Researcher: The target is a bacterial hydrogenase maturation protease: MDVKVIAVGNSFYGDDGVGAAVLDAIRESDSLPGIELIDIHTDALALLDHLEPGRAHIIVDAAQMGLEPGDVVAFRPDEVKLRIRQDNLSVHGFGLPEAFAMARQIGRMPEKVLIVGVEPARIVIDTGLSDVVAAAVPRVVSIIQAEVDPDGG
The starting minibinder is: SKYLQERFEYFKAIIEFLIENYLEKKTAKRLVRKLKKIKSLDELEVFLEELQEAGEEAIKKEKDPLIIAKIKIFVKVILRVHGKVRELANN

Structure prediction before any mutation:
């Protein structure tokens, strides 16, 4: 399957770096050879640059979903408001809900988008991942592997 | 040049979305008409500078904190779009 994996988040802010850690884990294990891996950091406008309507996209992000820290949920973009319990419209920034709304309006929204959200334990500057979120990284990789090659490869 | 034209239209579509979703309805309609007449990256950069300046002035005059917050988001995202347009123009 022709898939792009996109990490969102600031790796200087603790568990907000989980997407980057997932990309590092994929690269180190060589578990998905030839798959395009993109880290957009905190640049939600860059997401629009990387959305290609004819390809499948997997987006990895720390998401406060009201679950236990380290919990992993895979969901579609139209489920963002149901899954993410925090501020649906950021007063301080431009996030994934706004980027998806823009993508839909300008005709760049791909048919196949999966969001893999990881519940954070802490989002604190100049820390690494919490132990519980770091332990979730292999599960996120497994979900991505299953999405790319559902028969196991 | 085909790449540049596609990127130019892409940025115009982003700016149109921002105008329509973050600005007052009558102001948005006027600005979208102006945007549709823009034919070059240089004109687009000037337009983005004008949007930034107008937004900063509107923040100073506006008293409703919810409207101020929306205009602040608009200006912040417009600044990021401006940077990306400038990168494209300077390649």
């Amino acid at each position: 399957m022709d898939v792009k994996v996109i990490a969102v988040g600031n790796s200087f802010y603790g568990d907000d770096g989980v997407g980057a850690a997932v990309l590092d884990a994929i690269r180190e294990s060589d578990s998905l050879p030839g798959i395009e891996l993109i880290d957009i950091h905190t640049d939600a406008l860059a997401l629009l640059d990387h959305l290609e309507p004819g390809r499948a996209h997997i987006i990895v992000d720390a998401a406060q979903m009201g679950l236990e820290p380290g919990d992993v949920v895979a969901f579609r973009p139209d489920e963002v408001k149901l899954r993410i319990r925090q501020d649906n419209l950021s007063v301080h920034g431009f996030g994934l809900p706004e980027a998806f709304a823009m993508a839909r309006q300008i005709g760049r929204m791909p048919e196949k988008v999966l969001i893999v959200g990881v519940e954070p334990a802490r989002i604190v500057i100049d820390t690494g991942l919490s132990d519980v979120v770091a332990a979730a990284v292999p599960r996120v990789v497994s979900i991505i592997q299953a999405e790319v090659d559902p028969d196991g490869g | 040049s085909k790449y540049l034209q596609e990127r130019f239209e892409y940025f115009k579509a982003i700016i149109e979305f921002l105008i329509e979703n973050y600005l007052e309805k009558k102001t948005a309609k006027r600005l979208v008409r102006k945007l549709k007449k823009i034919k070059s990256l240089d004109e687009l950069e000037v337009f983005l500078e004008e949007l930034q300046e107008a937004g900063e002035e509107a923040i100073k005059k506006e008293k409703d904190p919810l409207i101020i917050a929306k205009i602040k988001i608009f200006v912040k995202v417009i600044l990021r779009v401006h940077g990306k347009v400038r990168e494209l123009a300077n390649n």

Modeller: All structures and binding changes here are computed predictions, not measurements.

Researcher: The binder's Val77, on helix 4, rests against the target's Leu45 and Phe94. What happens to binding with Val77Asn?

Modeller: It likely goes down, and no reliable bound arrangement emerges. A polar amide probably suits those greasy neighbours poorly.

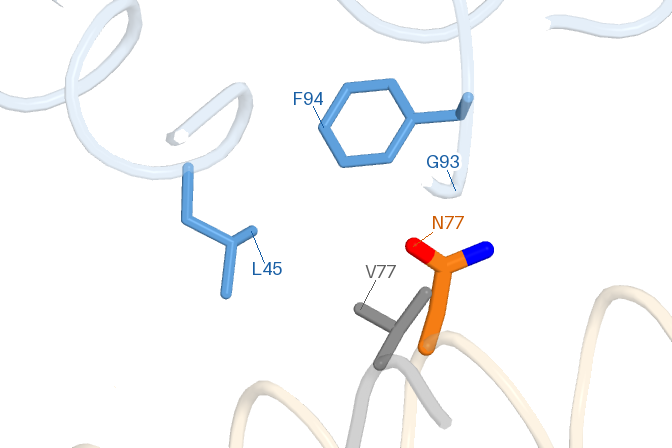
Val77Asn near the target's Leu45 and Phe94, with the old side chain gray, the new one orange and target residues blue. These views use one predicted model apiece and draw its polar contacts as dashes; the text counts only contacts that most of the models share.

Researcher: On helix 1, Ala13 touches the target's Ile106, Ile14 its Leu48 and Met102, and Asn21 grazes its Gln105. Would Ala13Trp, Ile14Trp and Asn21Ser strengthen the grip?

Modeller: No, the predicted grip is much weaker, with placement uncertain. Adjacent tryptophans may crowd the interface.

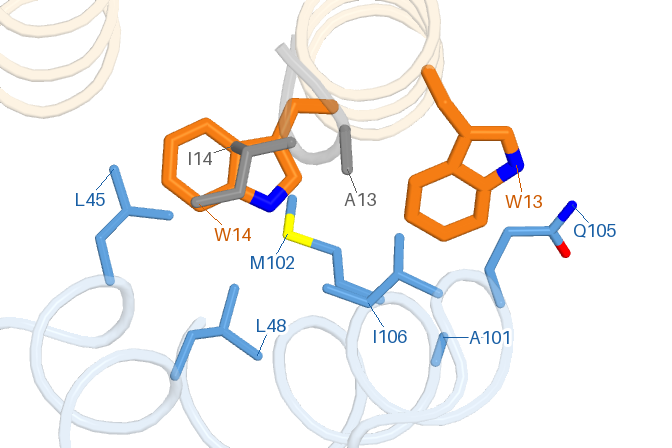
Ala13Trp and Ile14Trp near the target's Leu48, Met102 and Ile106.

Researcher: Arg7, on helix 1, forms a salt bridge with the target's Asp49. Which way does affinity move with Arg7Tyr?

Modeller: Downward, in the prediction. The complex is unresolved, but tyrosine lacks the positive charge that pairing needs.

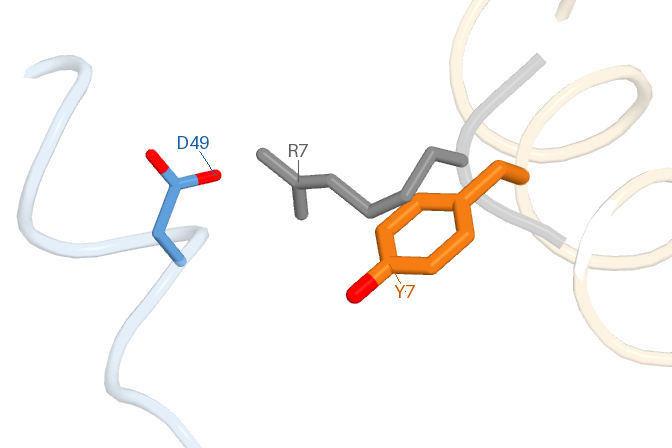
Arg7Tyr beside the target's Asp49.

Researcher: Phe17 lies against the target's Ala101, Met102 and Gln105, while Arg80 bonds to its Asp43 and Thr42 backbone. The binder's loop residue Asp64 has no lasting contact. What would you expect from Phe17Tyr, Asp64Asn and Arg80Lys?

Modeller: Expect weaker binding, with no dependable geometry. Lysine may not reproduce arginine's hydrogen bonds, though the cause isn't isolated.

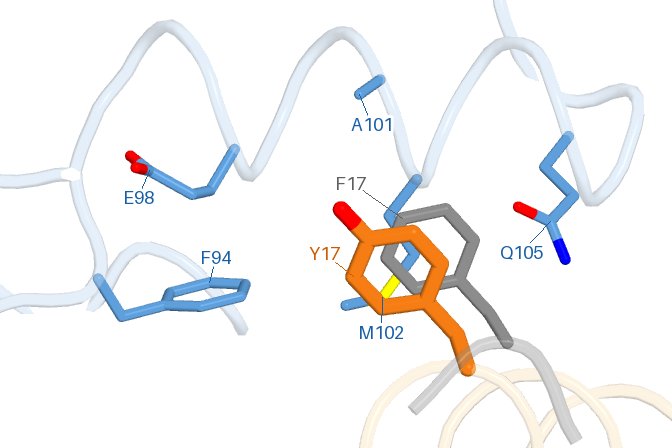
Phe17Tyr near the target's Ala101, Met102 and Gln105.

Researcher: On helix 4, Lys84 pairs with the target's Asp43 and touches its Leu45; Ala69 has no steady partner. Does combining Phe17Leu, Ala69Gly and Lys84Phe retain, exceed or fall short of baseline binding?

Modeller: It is predicted to fall short, without a convincing fit. The lost charge, smaller side chain at 17 or helix-loosening glycine could each contribute.

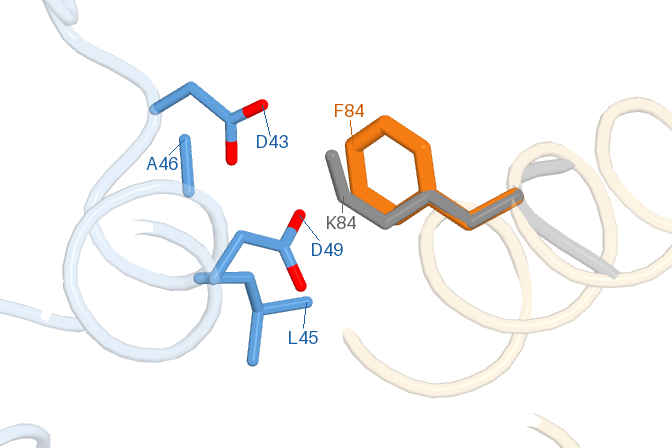
Lys84Phe, laid onto the earlier design's pose, near the target's Asp43 and Leu45.

Researcher: Ile14 and Phe17 flank the target's Met102, while the binder's Leu66 makes no regular contact. What happens with Ile14Met, Phe17Trp and Leu66Asp?

Modeller: Predicted binding rises sharply, making this the baseline. Met14 touches the target's Leu45 and Met102, Trp17 adds its Glu98 to the old ring's partners, and Asp66 stays unengaged. A flexible chain and broader ring may fill this surface better, though credit can't be divided. The gain comes despite Arg80 losing its bond to Thr42 and Lys84 its bridge to Asp43.

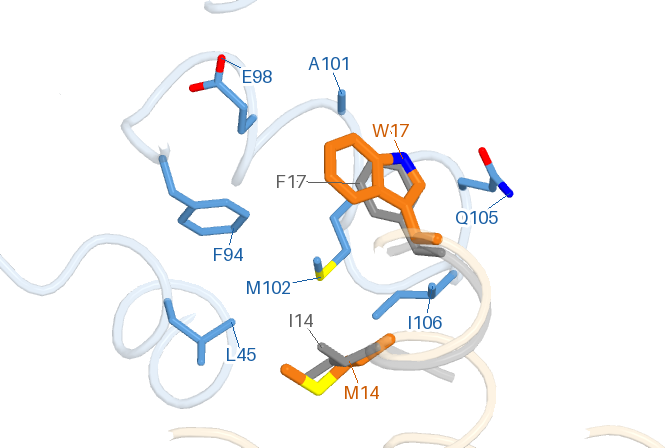
Ile14Met and Phe17Trp near the target's Leu45, Glu98 and Met102.

Researcher: The binder's Phe11 has no stable contact, and Ile73 touches the target's Gly93. Would Phe11Tyr with Ile73Thr tighten the grip?

Modeller: Yes, modelled binding strengthens, and both carry forward. Tyr11 brushes the target's Asp49. Thr73 nestles against its His92, Gly93 and Phe94, hydrogen-bonding to the His92 backbone. A small polar side chain plausibly suits that loop, though either substitution could be responsible.

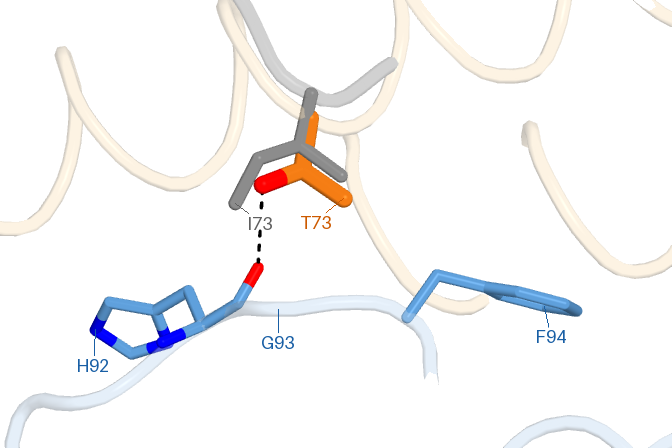
Ile73Thr beside the target's His92, Gly93 and Phe94.

Researcher: Trp17 now also hydrogen-bonds to the target's Gln105, and Lys70, on helix 4, leans on its His92. Where does affinity go with Trp17Tyr and Lys70His?

Modeller: Steeply downward, by prediction. Tyr17 loses that bond and the Glu98 contact, His70 has no steady partner, and Met14 slips off the target's Leu48. Either loosened helix might explain it.

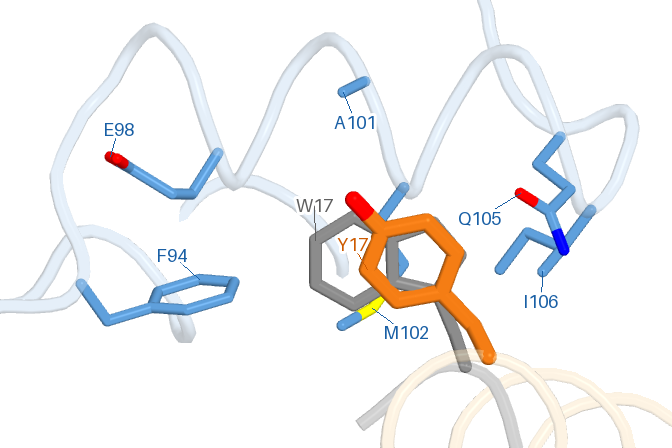
Trp17Tyr near the target's Glu98, Met102 and Gln105.

Researcher: Tyr10, on helix 1, touches the target's Leu48, Ile106 and Arg108, and hydrogen-bonds to its Asp49 and nearby backbone. What would you expect from Tyr10Leu?

Modeller: Expect stronger binding; this becomes the baseline. Leu10 touches only Arg108, but the binder's Arg7 gains a hydrogen bond to the Asp49 backbone, and Tyr11 bonds to Asp49 too. Removing the ring may let these neighbours settle closer.

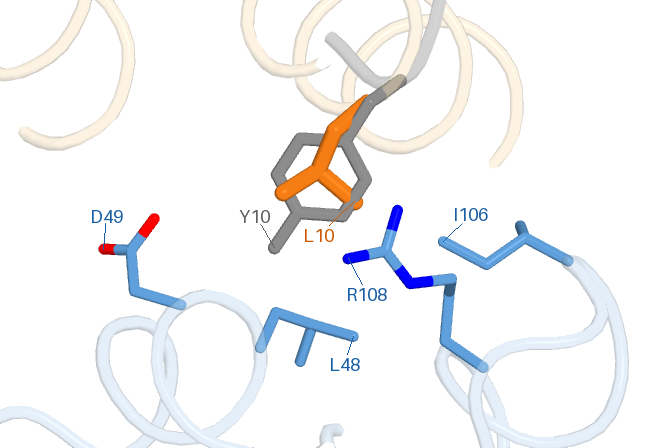
Tyr10Leu near the target's Leu48, Asp49 and Arg108.

Researcher: Tyr11 holds the target's Asp49, Ala13 meets its Ile106, and Tyr22 bonds to its Gly93 backbone while covering Phe94. How do Tyr11His, Ala13Ser and Tyr22Asn compare with the baseline?

Modeller: Predicted binding falls far short. His11 and Ser13 keep their partners, but Asn22 disengages. The binder's Thr73 loses its backbone bond, Val77 leaves the target's Leu45, and Glu6 loses a salt bridge to its Arg108. Asparagine may be too short to anchor the target's loop.

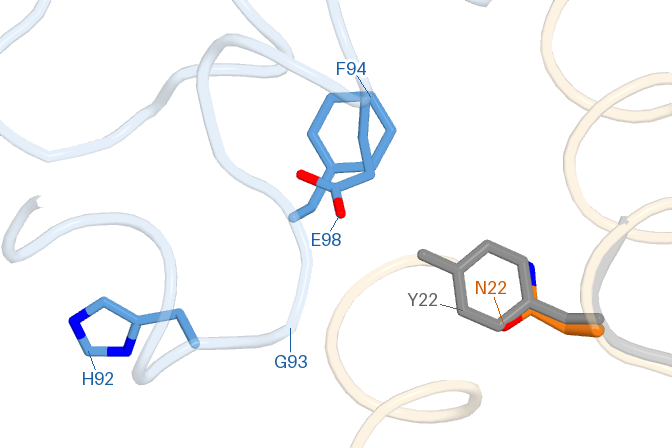
Tyr22Asn near the target's Gly93 and Phe94.

Researcher: Trp17 spans the target's Ala101, Met102, Gln105 and Ile106. What happens with Trp17Tyr alone?

Modeller: Binding likely stays put, and the baseline keeps tryptophan. Tyr17 retains Ala101, Met102 and Gln105, without the Gln105 hydrogen bond, so ring packing may matter most. This casts suspicion on Lys70His in the earlier pair, although that baseline differed.

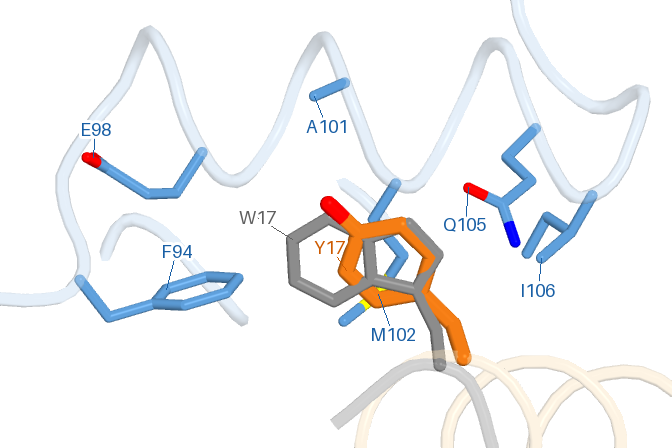
Trp17Tyr near the target's Ala101, Gln105 and Ile106.

Researcher: Would Tyr11Leu and Lys70Gly, replacing the partners of the target's Asp49 and His92, strengthen the grip?

Modeller: No, it is predicted to weaken greatly, leaving no trustworthy complex. Leucine's side chain cannot hydrogen-bond, and glycine offers none to pack; either could matter.

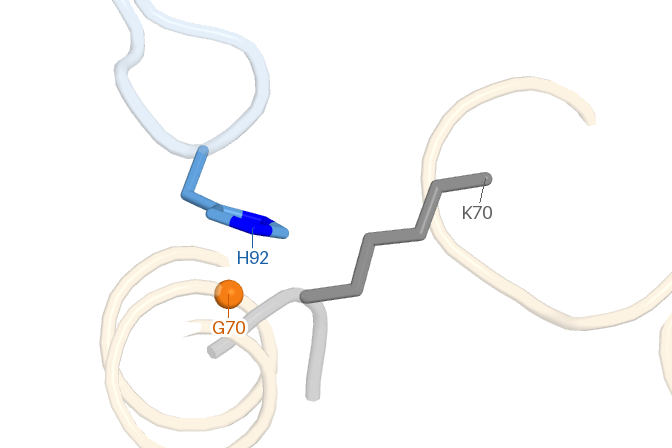
Lys70Gly near the target's His92.

Researcher: Leu10 touches the target's Arg108, and Tyr22 its Gly93 and Phe94. Which way does affinity move with Leu10Tyr and Tyr22Met?

Modeller: Far downward, as modelled. Tyr10 bonds to Asp49 again, but Arg7 loses its backbone bond there. Met22 only skims Phe94 and has no hydroxyl for Gly93. Undoing the leucine's gain while loosening that loop probably accounts for the drop.

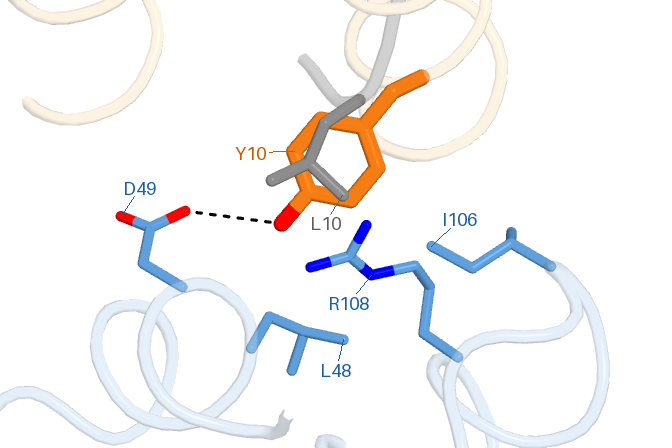
Leu10Tyr near the target's Asp49, Ile106 and Arg108.

Researcher: With those same starting contacts, what would you expect from Leu10Phe and Tyr22Trp?

Modeller: Expect much weaker binding. No settled structure explains it, though both larger side chains might be hard to accommodate.

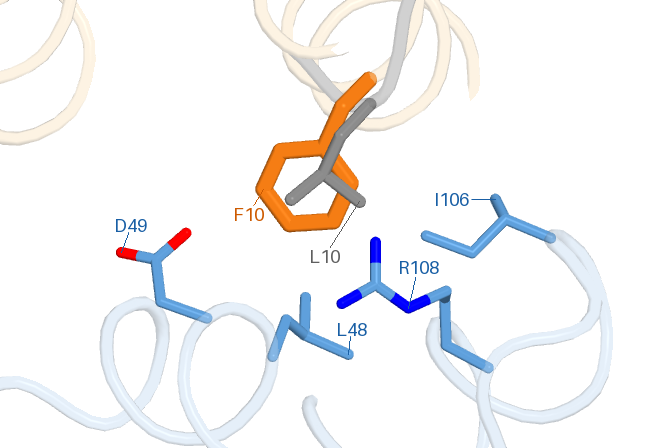
Leu10Phe near the target's Leu48 and Arg108.

Researcher: Ala13 sits against the target's Ile106, and Lys70 against its His92. Does Ala13Tyr with Lys70His retain, exceed or fall short of baseline binding?

Modeller: It falls well short in the prediction. Tyr13 still meets Ile106, but His70 hardly reaches His92, and the binder's Tyr22 leaves the target's Phe94 as Trp17 contacts it. Added bulk or weaker loop packing may shift the binder.

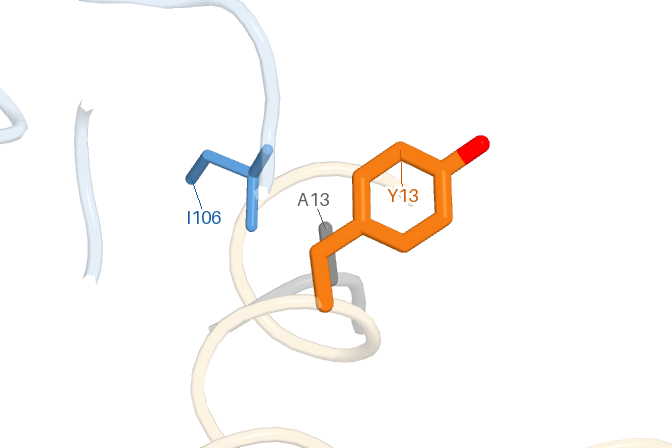
Ala13Tyr beside the target's Ile106.

Researcher: What happens if Lys70Leu alone replaces that contact with the target's His92?

Modeller: Binding likely goes down. Leu70 merely grazes the target's Ser90, while the binder's Thr73 loses packing on His92, Tyr22 on Phe94, and Glu6 its bridge to Arg108. Lysine's long, flexible chain seems to help seat the loop.

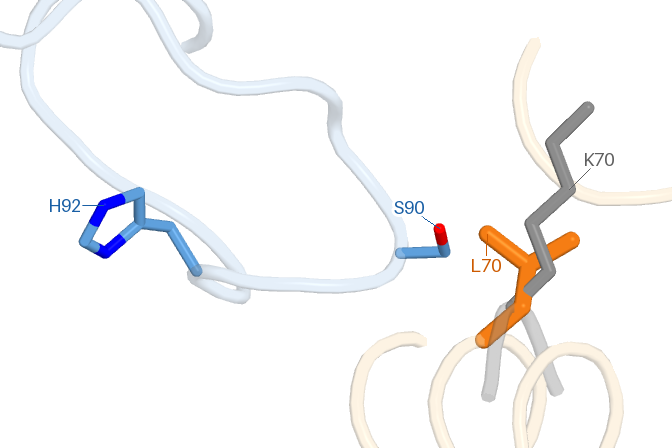
Lys70Leu near the target's Ser90 and His92.

Researcher: Which candidate is best overall, and what does this target want?

Modeller: The best carries Tyr10Leu, Phe11Tyr, Ile14Met, Phe17Trp, Leu66Asp and Ile73Thr. Its interface is confidently modelled, with predicted binding far above the start: SKYLQERFELYKAMIEWLIENYLEKKTAKRLVRKLKKIKSLDELEVFLEELQEAGEEAIKKEKDPDIIAKIKTFVKVILRVHGKVRELANN

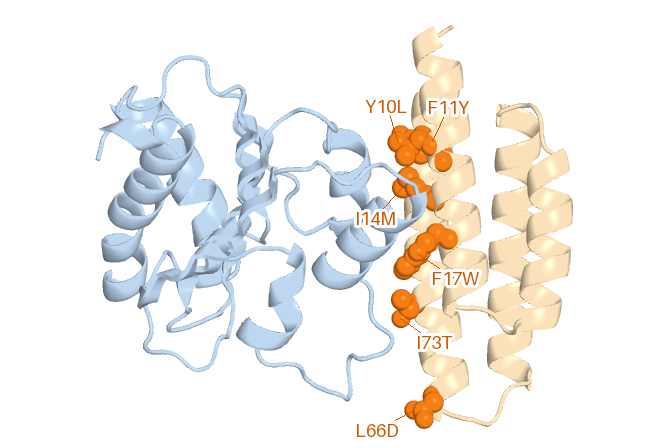
The final complex, with the target pale blue, the binder pale orange and substituted side chains as orange spheres.

Modeller: The predictions favor a hydrophobic centre: the binder's Met14, Leu18 and Val77 covering the target's Leu45, Leu48, Phe94 and Met102, with tryptophan or tyrosine at 17. Around it, they favor the binder's positive Arg7, Arg80 and Lys84 facing the target's Asp43 and Asp49, a hydrogen-bond donor at 11, and leucine at 10. The target's loop from His92 to Phe94 appears to want tyrosine at 22, lysine at 70 and threonine at 73.

Single substitutions argue against asparagine at 77, tyrosine at 7 or 10, and leucine at 70. Bulky rings at 13 and 14 and replacements for Tyr22 also look unfavorable, though that evidence comes only from combined substitutions.